# Side-chain replacements in an antibody Fv against a Bradyrhizobium killer protein

The target was the plasmid maintenance system killer protein from Bradyrhizobium, or possibly one domain of it. The site combined the N-terminal strand, neighbouring helices and loops, and part of a strand near the C terminus.

Target sequence: MRIGFSTAALARTFSEFDRLRRAFGDEMAYKLANRMAVLDAADTLALVPSMPPIGCRQLDGDARFGVMVAKTQRLVFCAVGANVRKRAVDLARVTEIEIEGVR

Starting Fv: VH: EVQLVESGGGVVQPGRSLRLSCAASGFTFSDYAMHWVRQAPGKGPEWVAVIWGDGGDTHSADSVKGRFTISRDNSFNTLYLQMNSLGPEDTAVYYCARDSYEDRRYYIGSYFAFWGQGTLVTVSS VL: QSVLTQPPSVSGAPGQRVTISCTGSSSNIVLRSFRHWYQQLPGRAPKLLIFDNNNRPSGVPDRFSGSKSGTSASLAITGLQTEDEAYYYCQSGGFFSSRVVFGGGTKVTVL

Nothing was measured experimentally; all structures and binding effects are computational predictions. H: and L: mark the antibody's heavy and light chains, and residues without a prefix belong to the target. Numbering is sequential along each chain. Each candidate was built from, and compared with, the best design so far.

## Candidate 1: H:Tyr106Asn, L:Arg32Glu, L:Phe95Tyr

Together, H:Tyr106Asn, L:Arg32Glu and L:Phe95Tyr were predicted to be strongly deleterious. In the starting design, H:Tyr106 in CDR-H3 lay against Phe5, Thr7 and Ala8, L:Arg32 in CDR-L1 formed a salt bridge with Asp40, and L:Phe95 in CDR-L3 touched Met36 and Asp40. The candidate could not be placed reliably on the target. Putting glutamate beside Asp40 was a plausible liability, but no single replacement could be blamed.

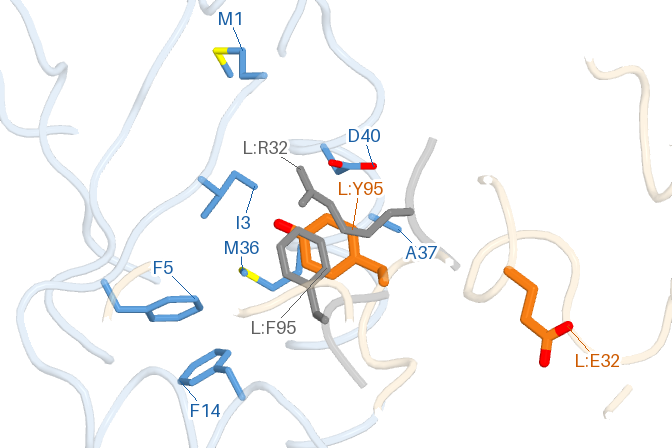
L:Phe95Tyr and L:Arg32Glu near Met36, Ala37 and Asp40, with old side chains in gray, new ones in orange and target residues in blue. In every panel, a dashed line is a polar contact in that particular model; the text counts only contacts that most of the models share.

## Candidate 2: H:Tyr106Asn, L:Ser33Lys, L:Phe95Tyr

Combining H:Tyr106Asn and L:Phe95Tyr with L:Ser33Lys was also far inferior by the score, and again the pose was uncertain. L:Ser33 had hydrogen-bonded to both the side chain and backbone of Asp40, a close arrangement that a long lysine might not reproduce. The two replacements shared with the previous candidate were equally suspect. The starting design was retained.

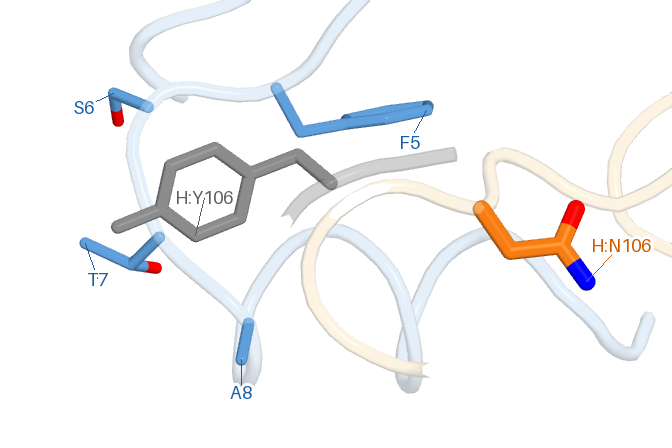
H:Tyr106Asn, overlaid on the earlier design's pose, beside Phe5, Ser6, Thr7 and Ala8.

## Candidate 3: L:Phe95Leu

With L:Phe95Leu alone, the Fv was predicted to bind more tightly. Leucine kept the contact with Asp40 and touched Ala37 instead of Met36, while neighbouring L:Phe96 lost contact with Phe14. A smaller, branched hydrophobic group may have fitted this helix surface better than a flat ring. This became the best design so far.

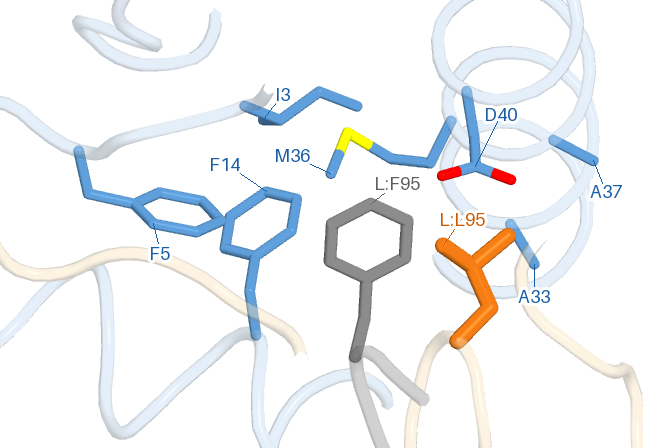
L:Phe95Leu with target residues including Met36, Ala37 and Asp40.

## Candidate 4: H:Asp57Glu, H:Tyr107Arg, L:Arg32Ser

The combination of H:Asp57Glu, H:Tyr107Arg and L:Arg32Ser was predicted to be beneficial. In CDR-H2, H:Asp57 had paired with Arg19 alone in the preceding model, whereas the longer glutamate reached both Arg12 and Arg19. H:Arg107 exchanged tyrosine's contact with Ile3 for one with Gly4 and a salt bridge to Glu96. L:Ser32 held Asp40 through a hydrogen bond in place of a salt bridge.

Elsewhere, H:His59 gained a hydrogen bond to Glu16, and H:Asp54 lost its salt bridge to Arg12. The improvement could not be divided among the three replacements, and all were carried forward.

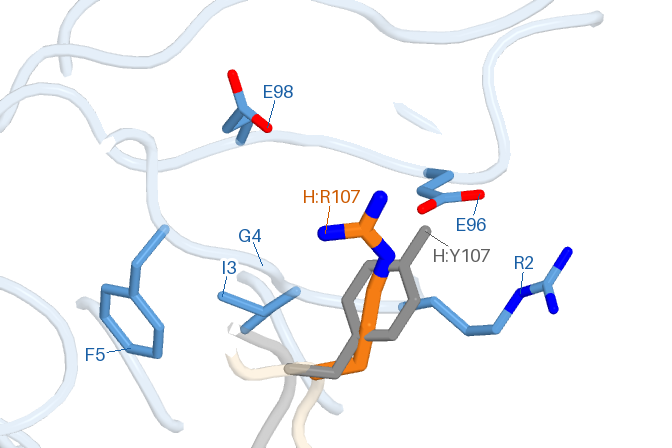
H:Tyr107Arg beside Ile3, Gly4 and Glu96.

## Candidate 5: H:Arg105His

H:Arg105His in CDR-H3 was predicted to be neutral. Arginine had only grazed Phe5, Ser6 and Glu98, and histidine just brushed Phe5, so there was probably little to lose. New hydrogen bonds from H:Tyr101 to Arg2 and from L:Ser98 to Ser15 brought no net benefit, and the replacement was not kept.

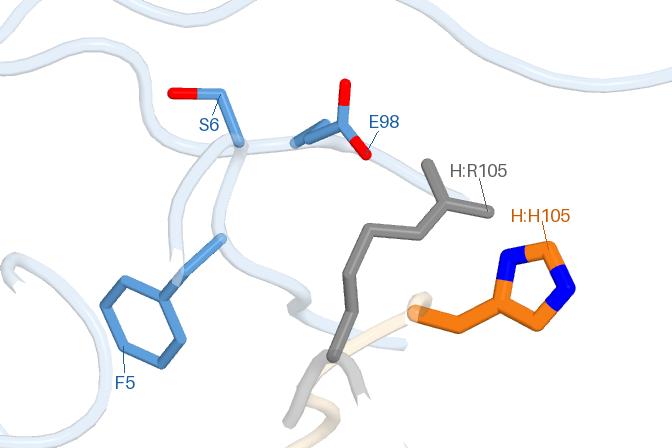
H:Arg105His near Phe5, Ser6 and Glu98.

## Candidate 6: H:Glu57Asp, H:His59Met, L:Phe96Ser

The candidate carrying H:Glu57Asp, H:His59Met and L:Phe96Ser was predicted to bind more weakly and was set aside. The shorter aspartate kept the salt bridge to Arg19 but not to Arg12, which paired with H:Asp54 again. Methionine touched Ser15 and Glu16 but could not supply histidine's hydrogen bond to Glu16. L:Ser96 preserved the backbone bond to Phe17 while giving up the ring's contacts with Ala33 and Met36. Any of these losses could have contributed.

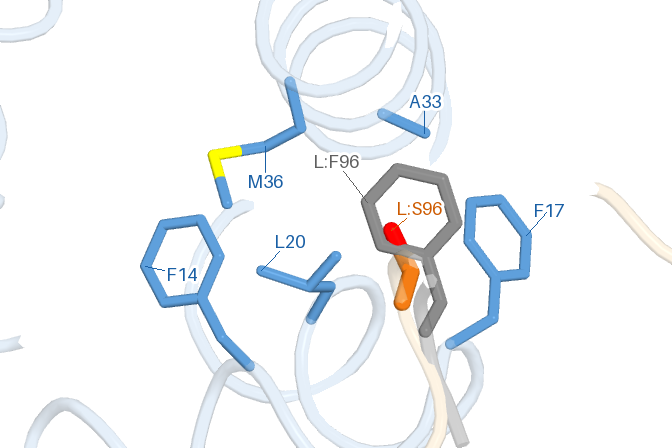
L:Phe96Ser amid Phe14, Phe17, Leu20, Ala33 and Met36.

## Candidate 7: H:Ala33His, H:Tyr101Phe

Pairing H:Ala33His with H:Tyr101Phe proved superior by the score, and both were carried forward. Position H:33, in CDR-H1, made no persistent target contact with either side chain. In CDR-H3, H:Phe101 rested against Arg2, which tyrosine had scarcely reached. H:Arg107 and the H:Ile108 backbone also gained contacts with Arg2, and H:Tyr106 with Thr7.

Removing the hydroxyl may have let the loop settle against the N-terminal strand, although an indirect contribution from histidine could not be excluded.

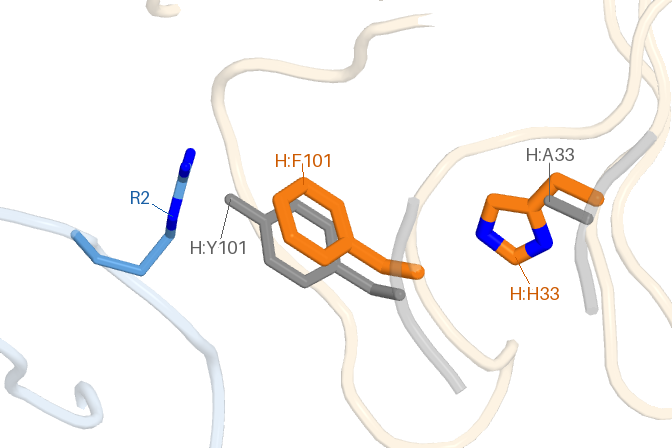
H:Tyr101Phe and H:Ala33His shown with Arg2.

## Candidate 8: H:Ser110Asn

H:Ser110Asn was predicted to be deleterious and was dropped. Serine had no lasting target contact, and asparagine only skimmed Arg2. Further along CDR-H3, however, H:Tyr106 lost its backbone hydrogen bond to Phe5 and its contacts with Thr7 and Ala8. The larger side chain probably shifted the loop, and new contacts from H:Arg105, including a salt bridge to Glu98, did not compensate.

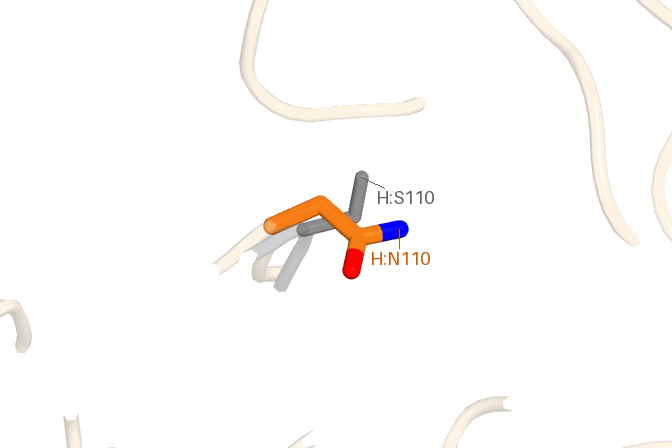
H:Ser110Asn, with no target residue close enough to be drawn.

## Candidate 9: H:Phe101Leu, H:Arg105His

Weaker binding was predicted for H:Phe101Leu with H:Arg105His, so neither was kept. Leucine lost the ring's contact with Arg2, while histidine made only glancing contact with Phe5 and Glu98. Since H:Arg105His had been neutral earlier, leucine was the likelier cause. An aromatic face can lie along an arginine side chain in a way that leucine cannot.

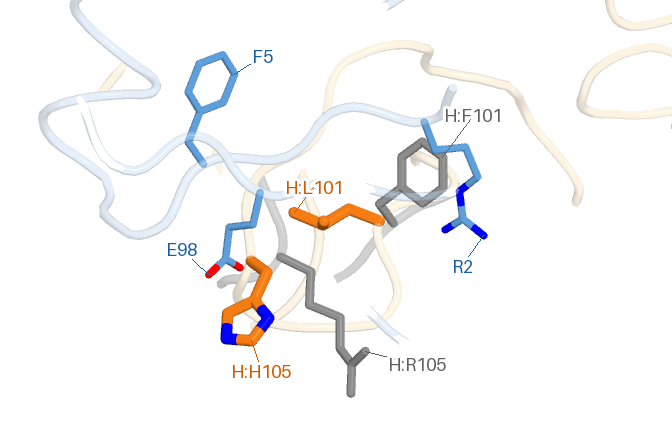
H:Arg105His and H:Phe101Leu with Arg2, Phe5 and Glu98.

## Candidate 10: H:Phe101Tyr, H:Arg107Tyr, L:Ser32Arg

Restoring three starting residues through H:Phe101Tyr, H:Arg107Tyr and L:Ser32Arg was inferior by the score. H:Tyr101 still touched Arg2, H:Tyr107 spread over Arg2, Ile3 and Gly4 and traded the Glu96 salt bridge for a hydrogen bond, and L:Arg32 regained its salt bridge to Asp40. However, the backbones of H:Ile108 and H:Gly109 lost their hydrogen bonds to Arg2, which may have outweighed the added side-chain contacts. The reversions were discarded.

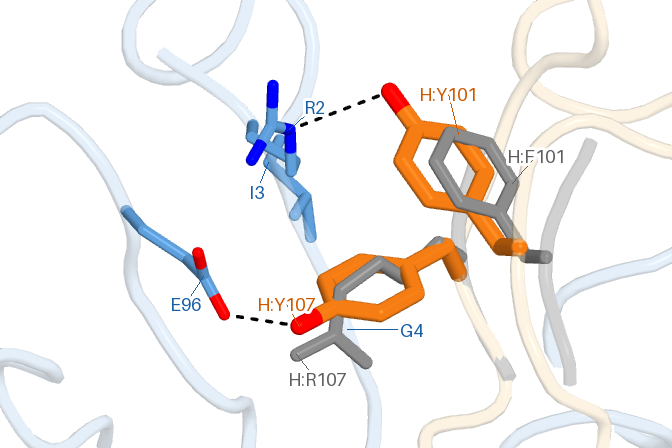
H:Arg107Tyr and H:Phe101Tyr beside Arg2, Ile3, Gly4 and Glu96.

## Candidate 11: H:Arg105His, L:Val30Ile

H:Arg105His with L:Val30Ile left predicted binding essentially unchanged. Histidine lightly brushed Gly4 and Phe5, and neither valine nor isoleucine at L:30 in CDR-L1 engaged the target consistently. Both positions appeared peripheral, and the best design so far stood.

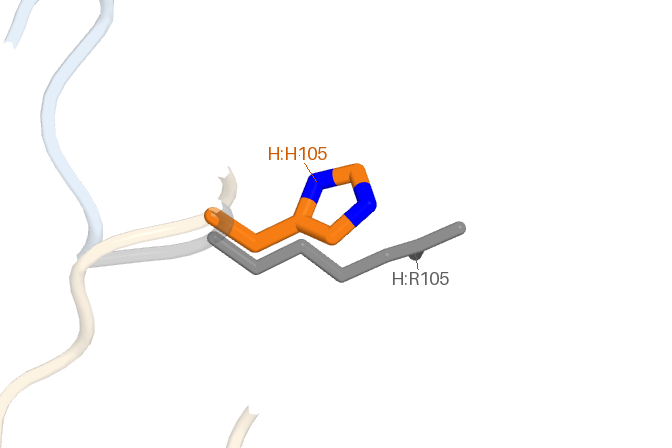
H:Arg105His, with no target residue near enough to show.

## Candidate 12: H:Arg107Tyr

On its own, H:Arg107Tyr was about equal by the score and was not adopted. Tyrosine left Arg2 and Glu96 to lie against Phe5, Ala11, Phe14 and Ser15, hydrogen-bonding to the Phe14 backbone. Backbone bonds from H:Tyr106 to Phe5 and from H:Gly109 to Arg2 disappeared, perhaps offsetting the new packing.

The Glu96 salt bridge therefore appeared replaceable. The decline in candidate 10 more likely involved the other two reversions, alone or in combination with this one.

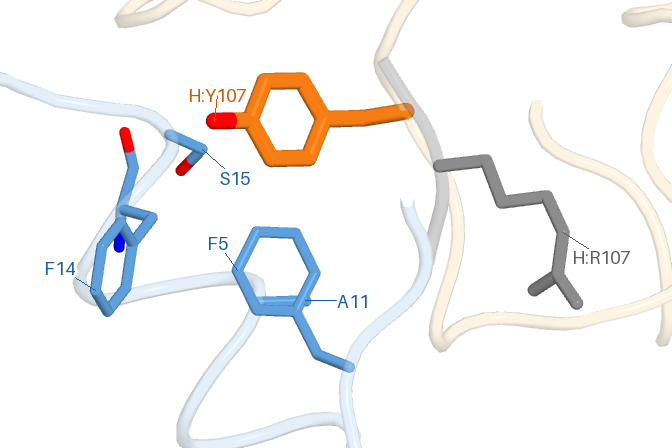
H:Arg107Tyr with Phe5, Ala11, Phe14 and Ser15, the old binder overlaid on the new pose.

## Candidate 13: H:His59Tyr, H:Ile108Trp

With H:His59Tyr and H:Ile108Trp, the Fv was predicted to bind much more weakly. Tyrosine hydrogen-bonded to Ser15 instead of Glu16. Tryptophan kept the backbone bonds to Arg2 and Ile3 and the contact with Phe5, but its side chain left Ile3 for Phe14 and Met36. Meanwhile, L:Phe96 and L:Ser98 lost their backbone bonds to Phe17 and Ser15. One or both larger rings may have displaced CDR-L3, and neither was retained.

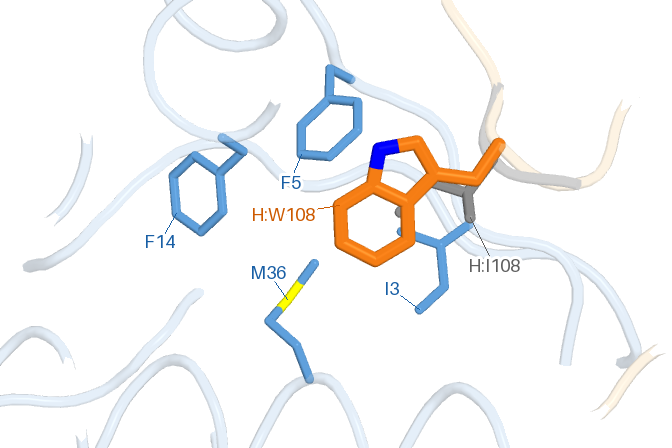
H:Ile108Trp among Ile3, Phe5, Phe14 and Met36.

## Candidate 14: H:Arg105His, H:Phe112Leu

H:Arg105His plus H:Phe112Leu was predicted to be deleterious and was left behind. Neither position held a target contact before or after, and H:Arg107 merely gained one with Gly4, so the contacts did not explain the result. Given the earlier tolerance of H:His105, H:Phe112 may have mattered as internal support for CDR-H3.

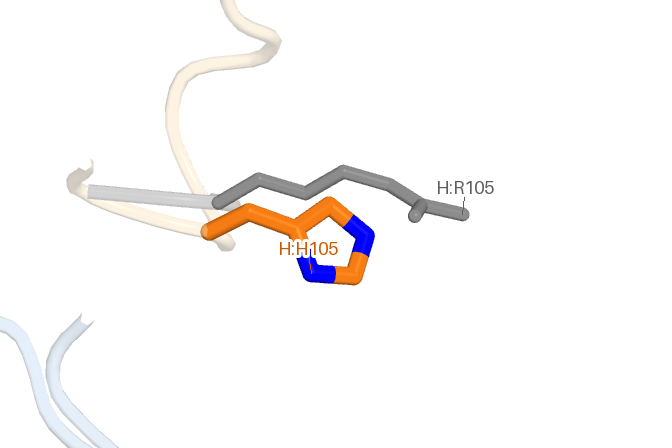
H:Arg105His, without any target residue in drawing range.

## Candidate 15: H:His59Ser, L:Ser97Gly

The pair H:His59Ser and L:Ser97Gly was inferior by the score and was not kept. The short serine hardly reached Glu16, losing histidine's hydrogen bond and packing. L:Gly97 kept its backbone bond to Ser15, but the flanking L:Phe96 and L:Ser98 lost theirs to Phe17 and Ser15. Glycine's flexibility could have loosened CDR-L3, although the same bonds had vanished in candidate 13, which also replaced H:His59.

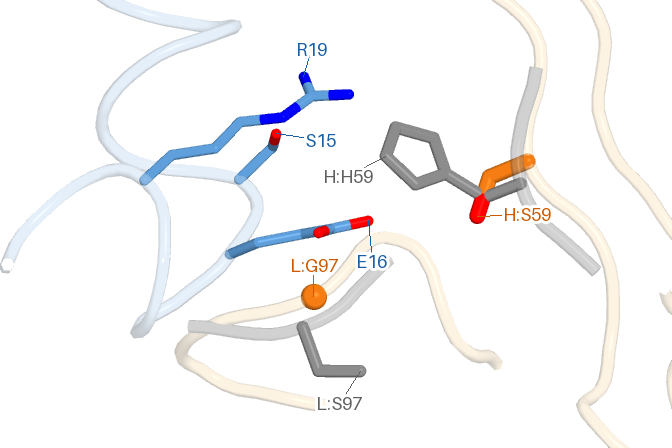
H:His59Ser and L:Ser97Gly near Ser15, Glu16 and Arg19.

## Candidate 16: L:Phe34Leu, L:Phe96Ser

L:Phe34Leu together with L:Phe96Ser gave a candidate predicted to bind more weakly. In CDR-L1, leucine still touched Arg2 but no longer Met1. L:Ser96 again kept its backbone bond while losing the packing against Phe17, Ala33 and Met36. A small polar group probably left this hydrophobic patch poorly covered, though it was never tested alone. Both phenylalanines stayed.

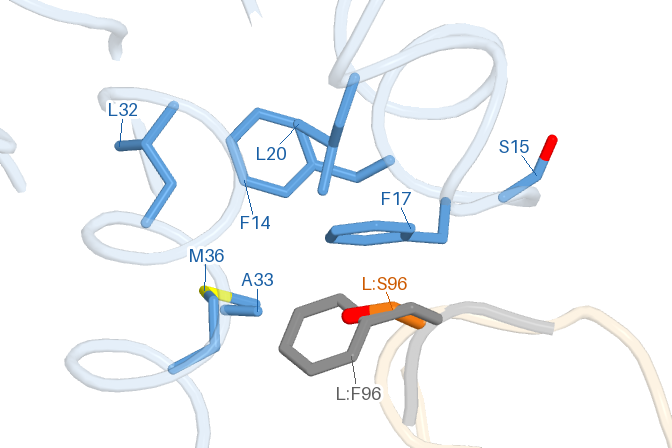
L:Phe96Ser facing target residues including Phe17, Ala33 and Met36.

## Candidate 17: L:Leu95Ala

Trimming the side chain with L:Leu95Ala was predicted to be deleterious. Alanine still touched Asp40 but no longer Ala37. Next door, L:Phe96 lost its backbone bond to Phe17, and the backbone bond to Phe5 passed from H:Tyr106 to H:Arg105. Leucine was retained, apparently filling the space better than either the smaller alanine or the larger phenylalanine.

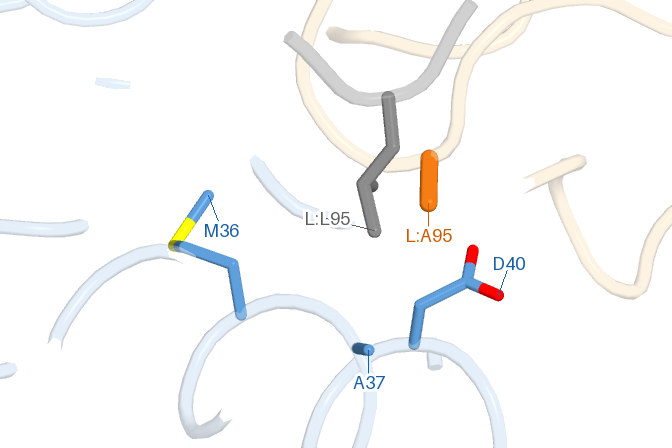
L:Leu95Ala beside Met36, Ala37 and Asp40.

## The resulting design

Candidate 7 was the best overall, far superior to the start by the score and with a confidently modelled interface. It carried H:Ala33His, H:Asp57Glu, H:Tyr101Phe, H:Tyr107Arg, L:Arg32Ser and L:Phe95Leu.

Final Fv: VH: EVQLVESGGGVVQPGRSLRLSCAASGFTFSDYHMHWVRQAPGKGPEWVAVIWGDGGETHSADSVKGRFTISRDNSFNTLYLQMNSLGPEDTAVYYCARDSFEDRRYRIGSYFAFWGQGTLVTVSS VL: QSVLTQPPSVSGAPGQRVTISCTGSSSNIVLSSFRHWYQQLPGRAPKLLIFDNNNRPSGVPDRFSGSKSGTSASLAITGLQTEDEAYYYCQSGGLFSSRVVFGGGTKVTVL

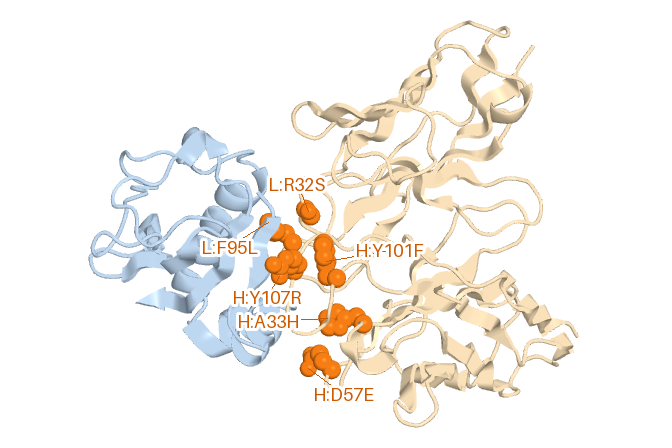
The whole final complex, with the target in pale blue, the binder in pale orange and side chains that differ from the start as orange spheres.

## What this target wants from a binder

Along the N-terminal strand, the predictions favored backbone hydrogen bonds from H:Tyr106, H:Ile108 and H:Gly109 to Phe5, Ile3 and Arg2. Around Arg2 they favored aromatic rings at H:101 and L:34, with L:Asp52 supplying an opposite charge. Either arginine or tyrosine served at H:107.

Across the helices, the favored design placed H:Trp52 against Ala11 and Arg12, a long acidic side chain at H:57 between Arg12 and Arg19, and histidine at H:59 against Glu16. Small hydrogen-bonding serines at L:32 and L:33 met Asp40. A medium aliphatic side chain at L:95 covered Ala37, and an aromatic ring at L:96 covered Phe17, Ala33 and Met36, with the CDR-L3 backbone bonded to Ser15 and Phe17.

The predictions argued directly against asparagine at H:110 and against alanine or phenylalanine at L:95. From combined replacements, and so less certainly, they argued against removing the rings at H:101, H:106, H:112, L:34 or L:96, replacing H:His59, enlarging H:Ile108, or putting an acid or a long lysine beside Asp40. Extra contacts offered little predicted benefit when they came at the expense of backbone hydrogen bonds.